The binder covers a stretch of β-sheet, with its flanking helices and loops, on a Vibrio tRNA (adenine-N(6)-)-methyltransferase. It is a 94-residue minibinder that meets this surface mainly through its first helix and first strand. All structures and binding outcomes described here come from computation rather than experiment.

Target sequence: MQHQALIERIPQLLEPDGVASFILPKAEGEDFIVLAKQAGLFVGRYCQVQPTTEKPVHRLLFELHLSPCLPVETRLVIREQQGYSEAFCQLTRDFYLKMS

Starting binder: DEEEEEAREIFALFGGMLADTLRERGVATPEAIDELRRLVPALRRRARRARIRPENLALVPIMSRSGRAPGMAAIDLGASFDQLRVDPADLRRR

Backbone model:
């Protein structure tokens, strides 16, 4: 299984205080998180991403840790009526310079 | 070209998350951010060459406690992880 094989590799790739970060489609990310928790990994930041306020969550942004941590759940909408949302612009500020 | 715009958004969100992680850990120097700005687009280019669709993409950065030389991988969920690993040395040749 692709998910299980990747999950087994994560501890081999991370330093003890390292973080593995993911962006996956919603359903696939949910399945991945279940398997990761079963393998002893811990969810840190967990962000649900919507394309617009009228559309459902389509992607998950999340972090996995090797040691216990407090999960922090957030939500981000990419576009609002006037274009990219403030949250999107702020999160992506180092990569979308044209949006300053 | 809606698919290309979506790919840019996905990688920007991912890069933003990584940059915020560096900031939270107090290691977001200008040099570390510049390295992410090089690594994330290079990862996107490798994913395109491997013909990985954005919706099948899993990205796994390797973050040291010092923030130095983070390793990154783009993984198609149907492909071998080792084939898609991005070597930091390859990224510096840009």
């Amino acid at each position: 299984m692709q998910h299980q094989a990747l999950i087994e590799r994560i501890p081999q790739l991370l330093e003890p205080d390292g973080v593995a970060s993911f962006i996956l489609p919603k359903a696939e990310g949910e399945d991945f998180i279940v398997l990761a928790k079963q393998a002893g990994l811990f969810v840190g930041r967990y962000c649900q991403v919507q394309p617009t306020t009228e559309k459902p969550v389509h992607r998950l942004l999340f972090e996995l840790h090797l040691s216990p941590c407090l999960p922090v759940e957030t939500r981000l909408v990419i576009r609002e009526q006037q274009g990219y949302s403030e949250a999107f612009c702020q999160l992506t500020r180092d990569f979308y310079l044209k949006m300053s | 070209d809606e698919e290309e715009e979506e790919a840019r958004e996905i990688f920007a969100l991912f890069g933003g998350m990584l940059a915020d992680t560096l900031r939270e850990r107090g290691v977001a120097t200008p040099e570390a951010i510049d390295e992410l700005r090089r690594l994330v687009p290079a990862l996107r280019r490798r994913a395109r060459r491997a013909r990985i669709r954005p919706e099948n993409l899993a990205l796994v950065p390797i973050m040291s406690r010092s923030g130095r030389a983070p390793g990154m991988a783009a993984i198609d969920l149907g492909a071998s992880f080792d084939q898609l690993r991005v070597d930091p040395a390859d990224l510096r040749r840009r």

The variant G15E, S64R, Q83E ranks worse than the start, which remains the current lead. Binder E15 now rests on target F95, and binder R64 on target E15, though without a salt bridge. The binder's second helix loses contacts with target D94 and F95, which may outweigh these additions.

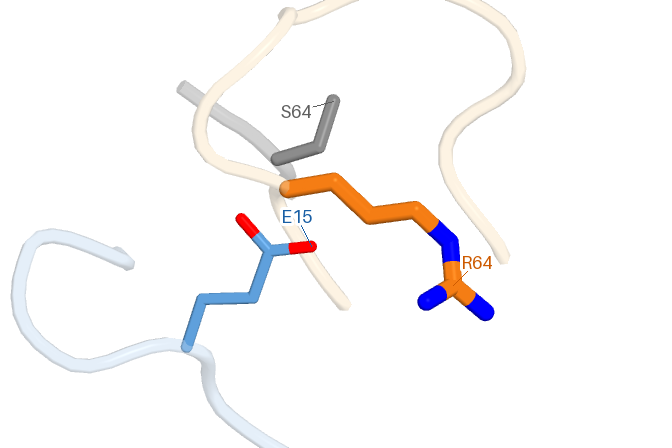
S64R beside target E15, with the old side chain gray, the new one orange and target residues blue. Only one of the repeated predictions is pictured each time, with dashes for its possible hydrogen bonds; the discussion ignores those that don't recur across predictions.

Combining E9D, A12I and L13F gives a predicted loss. Binder D9 keeps the polar links to target R79 and Y84, while the larger I12 and F13 reach more of the target's hydrophobic surface. Crowding is possible, but the contacts do not establish a cause.

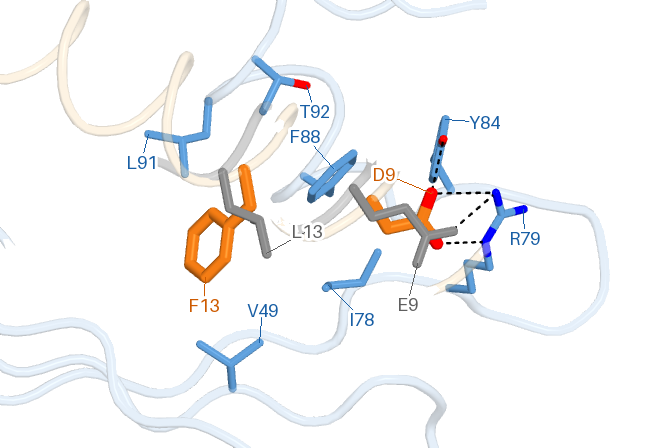
L13F and E9D among target V49, I78, R79, Y84 and F88.

With E5R, L18S, V60L and G78M, predicted affinity falls sharply. The complex cannot be modelled reliably, so the new contacts are unknown. Binder E5 had paired with target R79, which arginine could repel, and binder V60 had rested on target F22, where leucine may fit poorly.

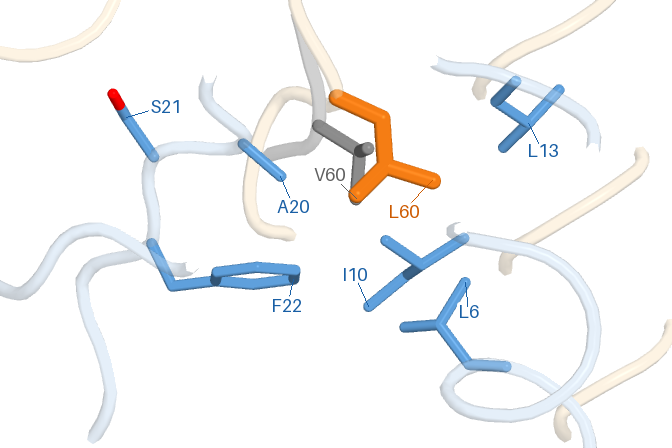
V60L near target L6, A20, S21 and F22.

The set L13Y, L18F, E55R, F81N ranks far worse and likewise yields no dependable placement. Binder L13 had sat against target I23, L76 and F88, and binder F81 against target L6 and L13. Polar groups may be costly at these oily sites.

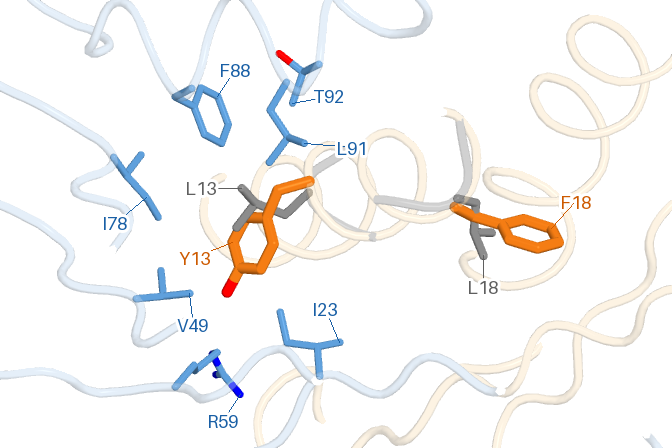
L13Y and L18F with target I23, V49, I78 and F88.

G15E, P61A, M63I and S64R together come out ahead in the prediction, and this variant becomes the current lead. Binder A61, I63 and R64 form backbone hydrogen bonds with target S21, V19 and E15, respectively, and R64 adds a salt bridge to that glutamate. Binder E15 lies on target F95. Proline lacks a backbone NH, so its removal plausibly lets the binder strand pair with the target's sheet, although no mutation is tested alone.

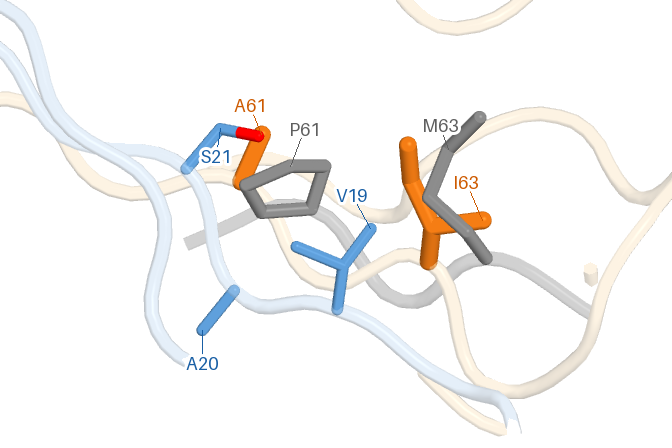
P61A and M63I along target V19, A20 and S21.

A32R, A61P and S66D bring a large predicted loss. Binder P61 still touches target S21 but loses the backbone hydrogen bond, and the neighbouring bond from binder L59 to target I23 also disappears. Neither R32 nor D66 engages the target, making disrupted strand pairing the likeliest cause.

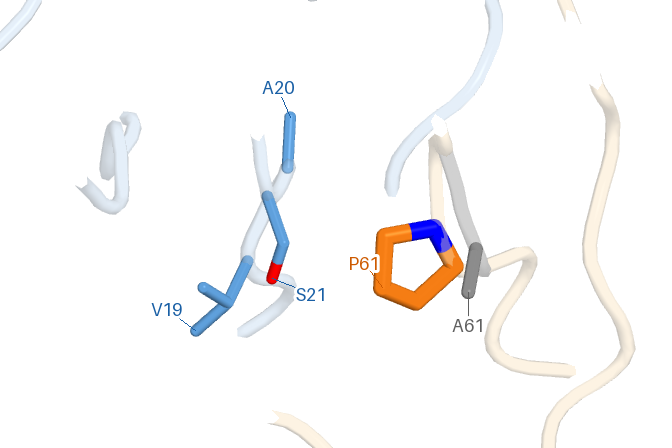
A61P near target V19, A20 and S21, with the old binder laid onto the new pose.

The pair I10V and A61Q ranks worse. Binder V10 still meets target I23 and R59, and Q61 retains the backbone bond to target S21. These unchanged contacts leave the decline unexplained.

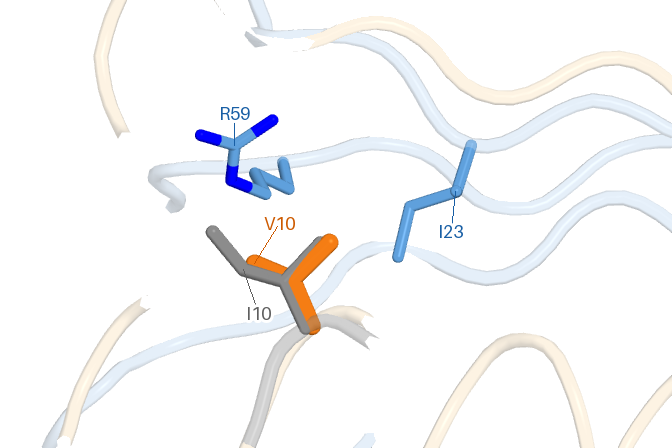
I10V beside target I23 and R59.

When A61P and R64S restore two starting residues, predicted affinity falls steeply. Backbone bonds to target S21, I23 and E15 vanish, as does the salt bridge to target E15. The pattern again suggests that strand pairing matters.

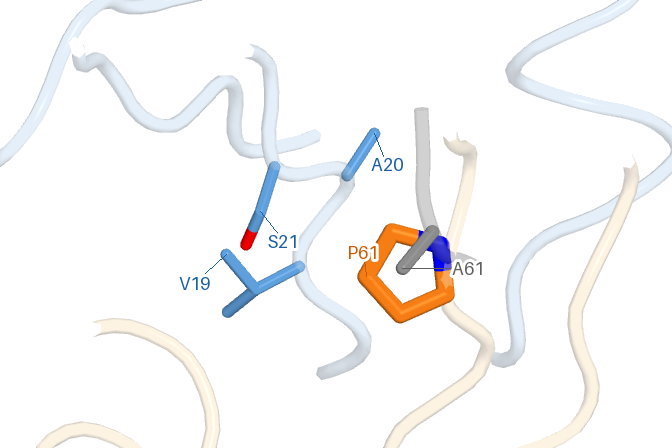
A61P opposite target V19, A20 and S21.

R44Y with A79R produces a predicted gain, and both are carried forward. Binder Y44 reaches target M99, whereas the arginine had no lasting partner; binder R79 gives up the alanine's backbone bond to target Q2. Aromatic rings pack well against methionine, so the tyrosine is the more plausible contributor.

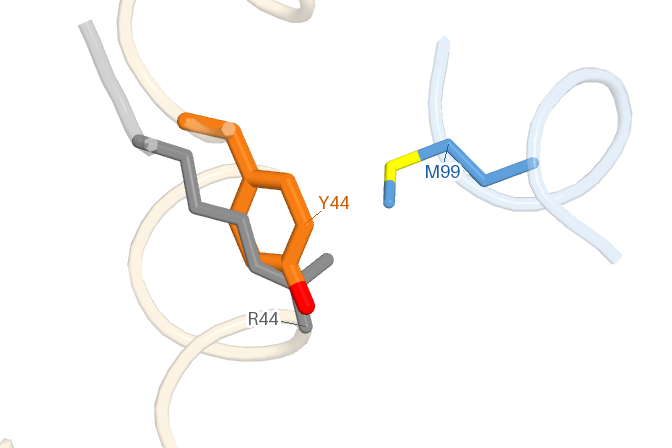
R44Y next to target M99.

L13F, E15K and I63M leave the ranking essentially unchanged and are not adopted. Binder F13 trades target I23 for a wider hydrophobic patch, and M63 keeps the backbone bond to target V19. Binder K15 lies on target F95 as glutamate did, suggesting that this contact tolerates either charge.

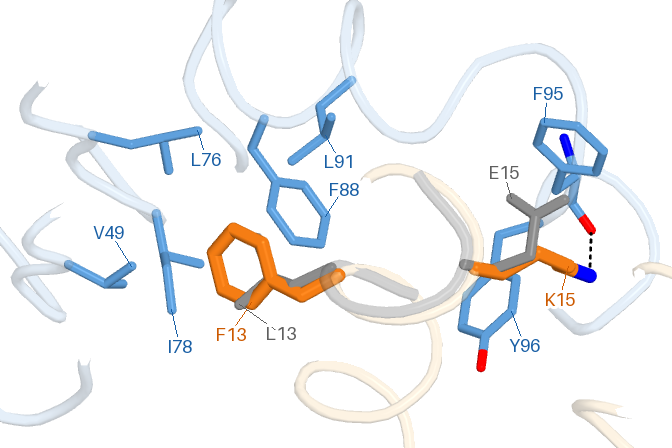
L13F and E15K with target V49, L76, F88, L91 and F95.

Predicted affinity rises with R37A, I63M and Q83E, which join the current lead. Binder A37 stays against target K98 but loses the salt bridge to target D94, M63 remains paired with target V19, and E83 makes no lasting contact. A like-charge approach between binder E24 and target E63 disappears, which may help, but the contacts offer no clear explanation.

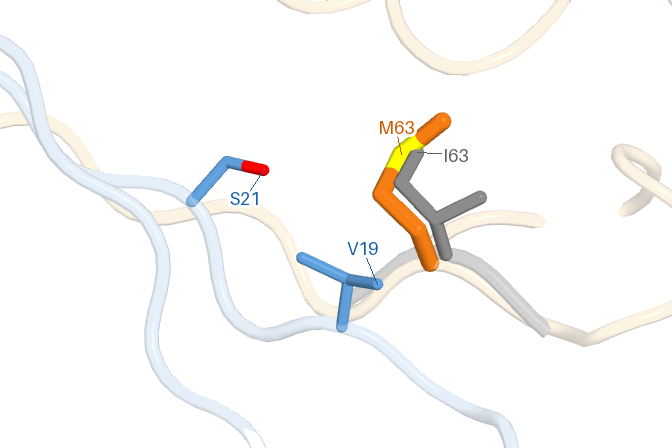
I63M beside target V19 and S21.

The variant carrying M17A and I33A comes out behind in the prediction. Binder M17 had spanned target S21, F22 and L61; alanine keeps only L61 and the backbone bond to target R45. Because binder position 33 has no steady partner in either form, lost methionine packing is the probable cause.

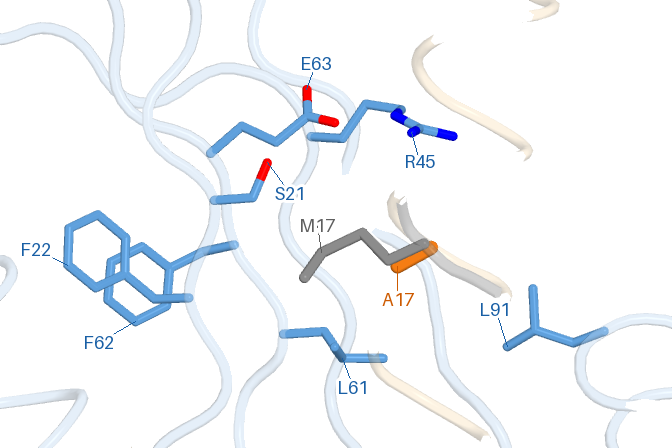
M17A facing target S21, F22, R45 and L61.

Introducing G16R, E24W and E83N results in a predicted loss. Binder R16 gains hydrogen bonds to the backbone of target Q90 and L91, but W24 cannot keep the salt bridge to target R45. Binder L13 also parts from target I23 and L61, so the added bulk may shift the helix.

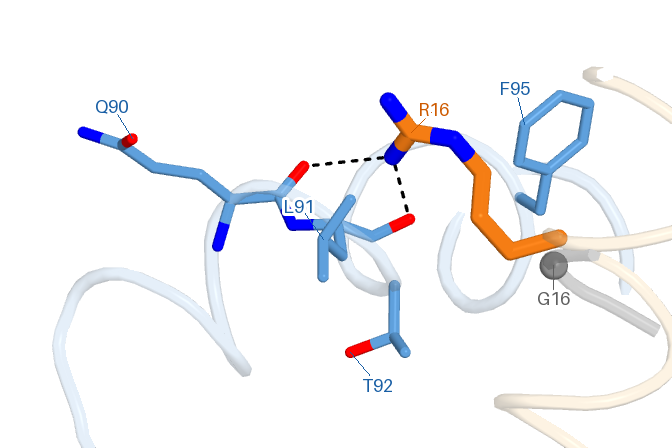
G16R near target Q90, L91, T92 and F95.

With E15G, A61P and R64S, the design ranks far worse. Backbone bonds to target S21 and V19 are lost, along with the salt bridge to target E15, and binder G15 only grazes target F95. Proline's return again coincides with broken pairing, though the other reversions may contribute.

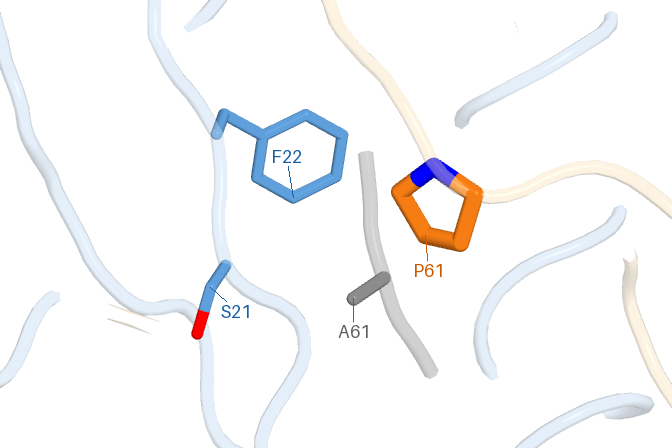
A61P alongside target S21 and F22.

Predicted affinity holds about level with E9I and L77I, so the current lead stands. Binder I9 keeps contact with target F88 but drops the polar links to target R79 and Y84, while I77 meets target P25 and E28 as leucine did. Those polar links appear dispensable in this setting.

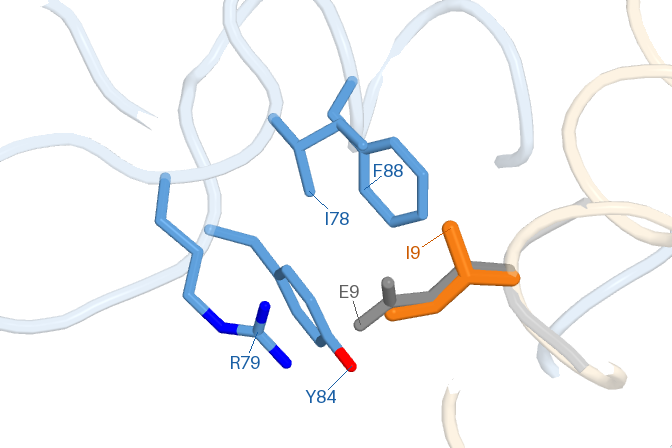
E9I among target I78, R79, Y84 and F88.

L59F plus M63N gives a large predicted loss. Both residues keep their backbone pairing, and binder N63 adds hydrogen bonds to target V19 and S21. However, binder Y44 leaves target M99, L77 leaves target P25, and R64 loses its salt bridge to target E15. Repositioning of the binder, or the cost of burying a polar amide, could be responsible.

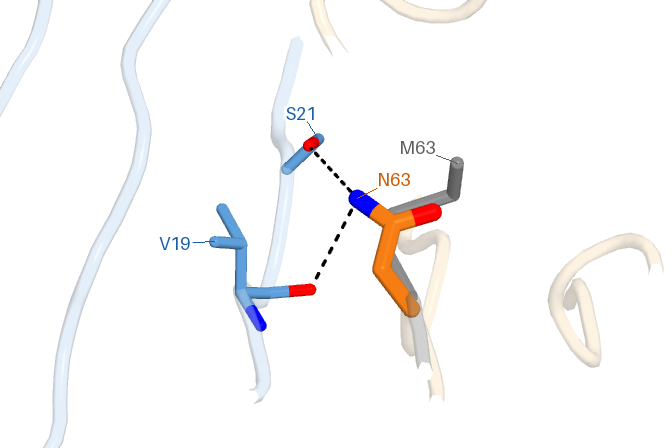
M63N next to target V19 and S21.

The combination E6K, A61Y, I75L comes out behind in the prediction. Charge reversal at binder position 6 removes the salt bridge to target R59. Binder Y61 keeps its backbone bond to target S21 and L75 reaches target M1, but binder M17 withdraws from target S21 and F22. Either loss could account for the result.

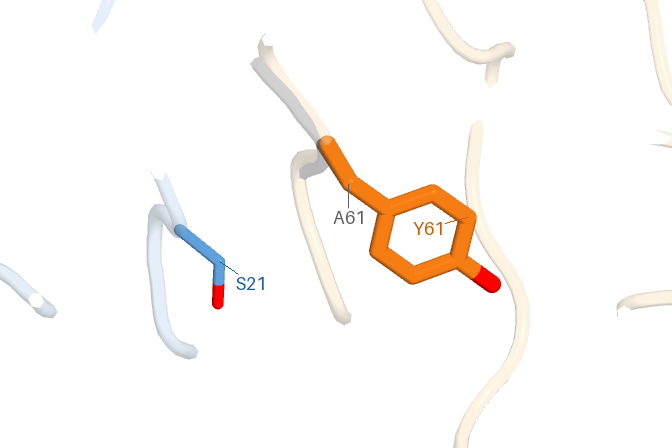
A61Y beside target S21.

The best design is the one completed by R37A, I63M and Q83E. It ranks far better than the start, has a confidently predicted interface, and carries the net mutations G15E, R37A, R44Y, P61A, S64R, A79R and Q83E.

Final binder: DEEEEEAREIFALFEGMLADTLRERGVATPEAIDELARLVPALYRRARRARIRPENLALVAIMRRSGRAPGMAAIDLGRSFDELRVDPADLRRR

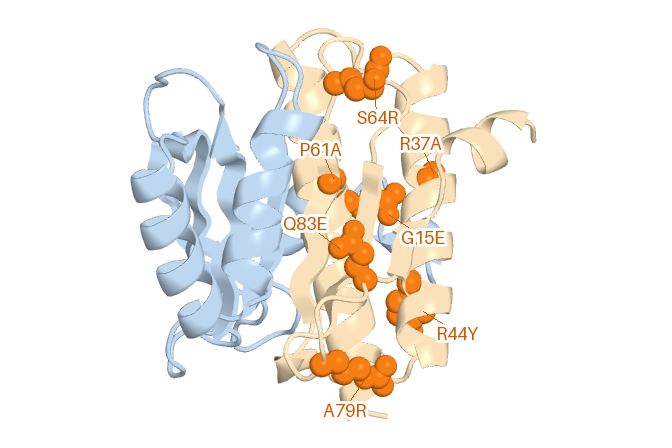
The final complex, with the target pale blue, the binder pale orange and side chains that differ from the start as orange spheres.

The predictions favor, above all, a binder strand whose positions 59, 61 and 63 pair through the backbone with target I23, S21 and V19. The preferred side chains are leucine at 59, a small alanine at 61 and hydrophobic methionine or isoleucine at 63, followed by arginine at 64 to meet target E15.

On the binder's first helix, they favor hydrophobic I10, L13 and M17 against the surface around target I23 and L61, with acidic residues at 6 and 24 facing target R59 and R45. Binder positions 9 and 15 seem more tolerant, and tyrosine at 44 offers a contact with target M99.

The clearest thing to avoid is proline at binder position 61. Larger side chains there, phenylalanine at 59 with asparagine at 63, truncation at 17 and added bulk at 16 and 24 also accompany predicted losses. Because the mutations came in groups, each single-position preference remains an inference.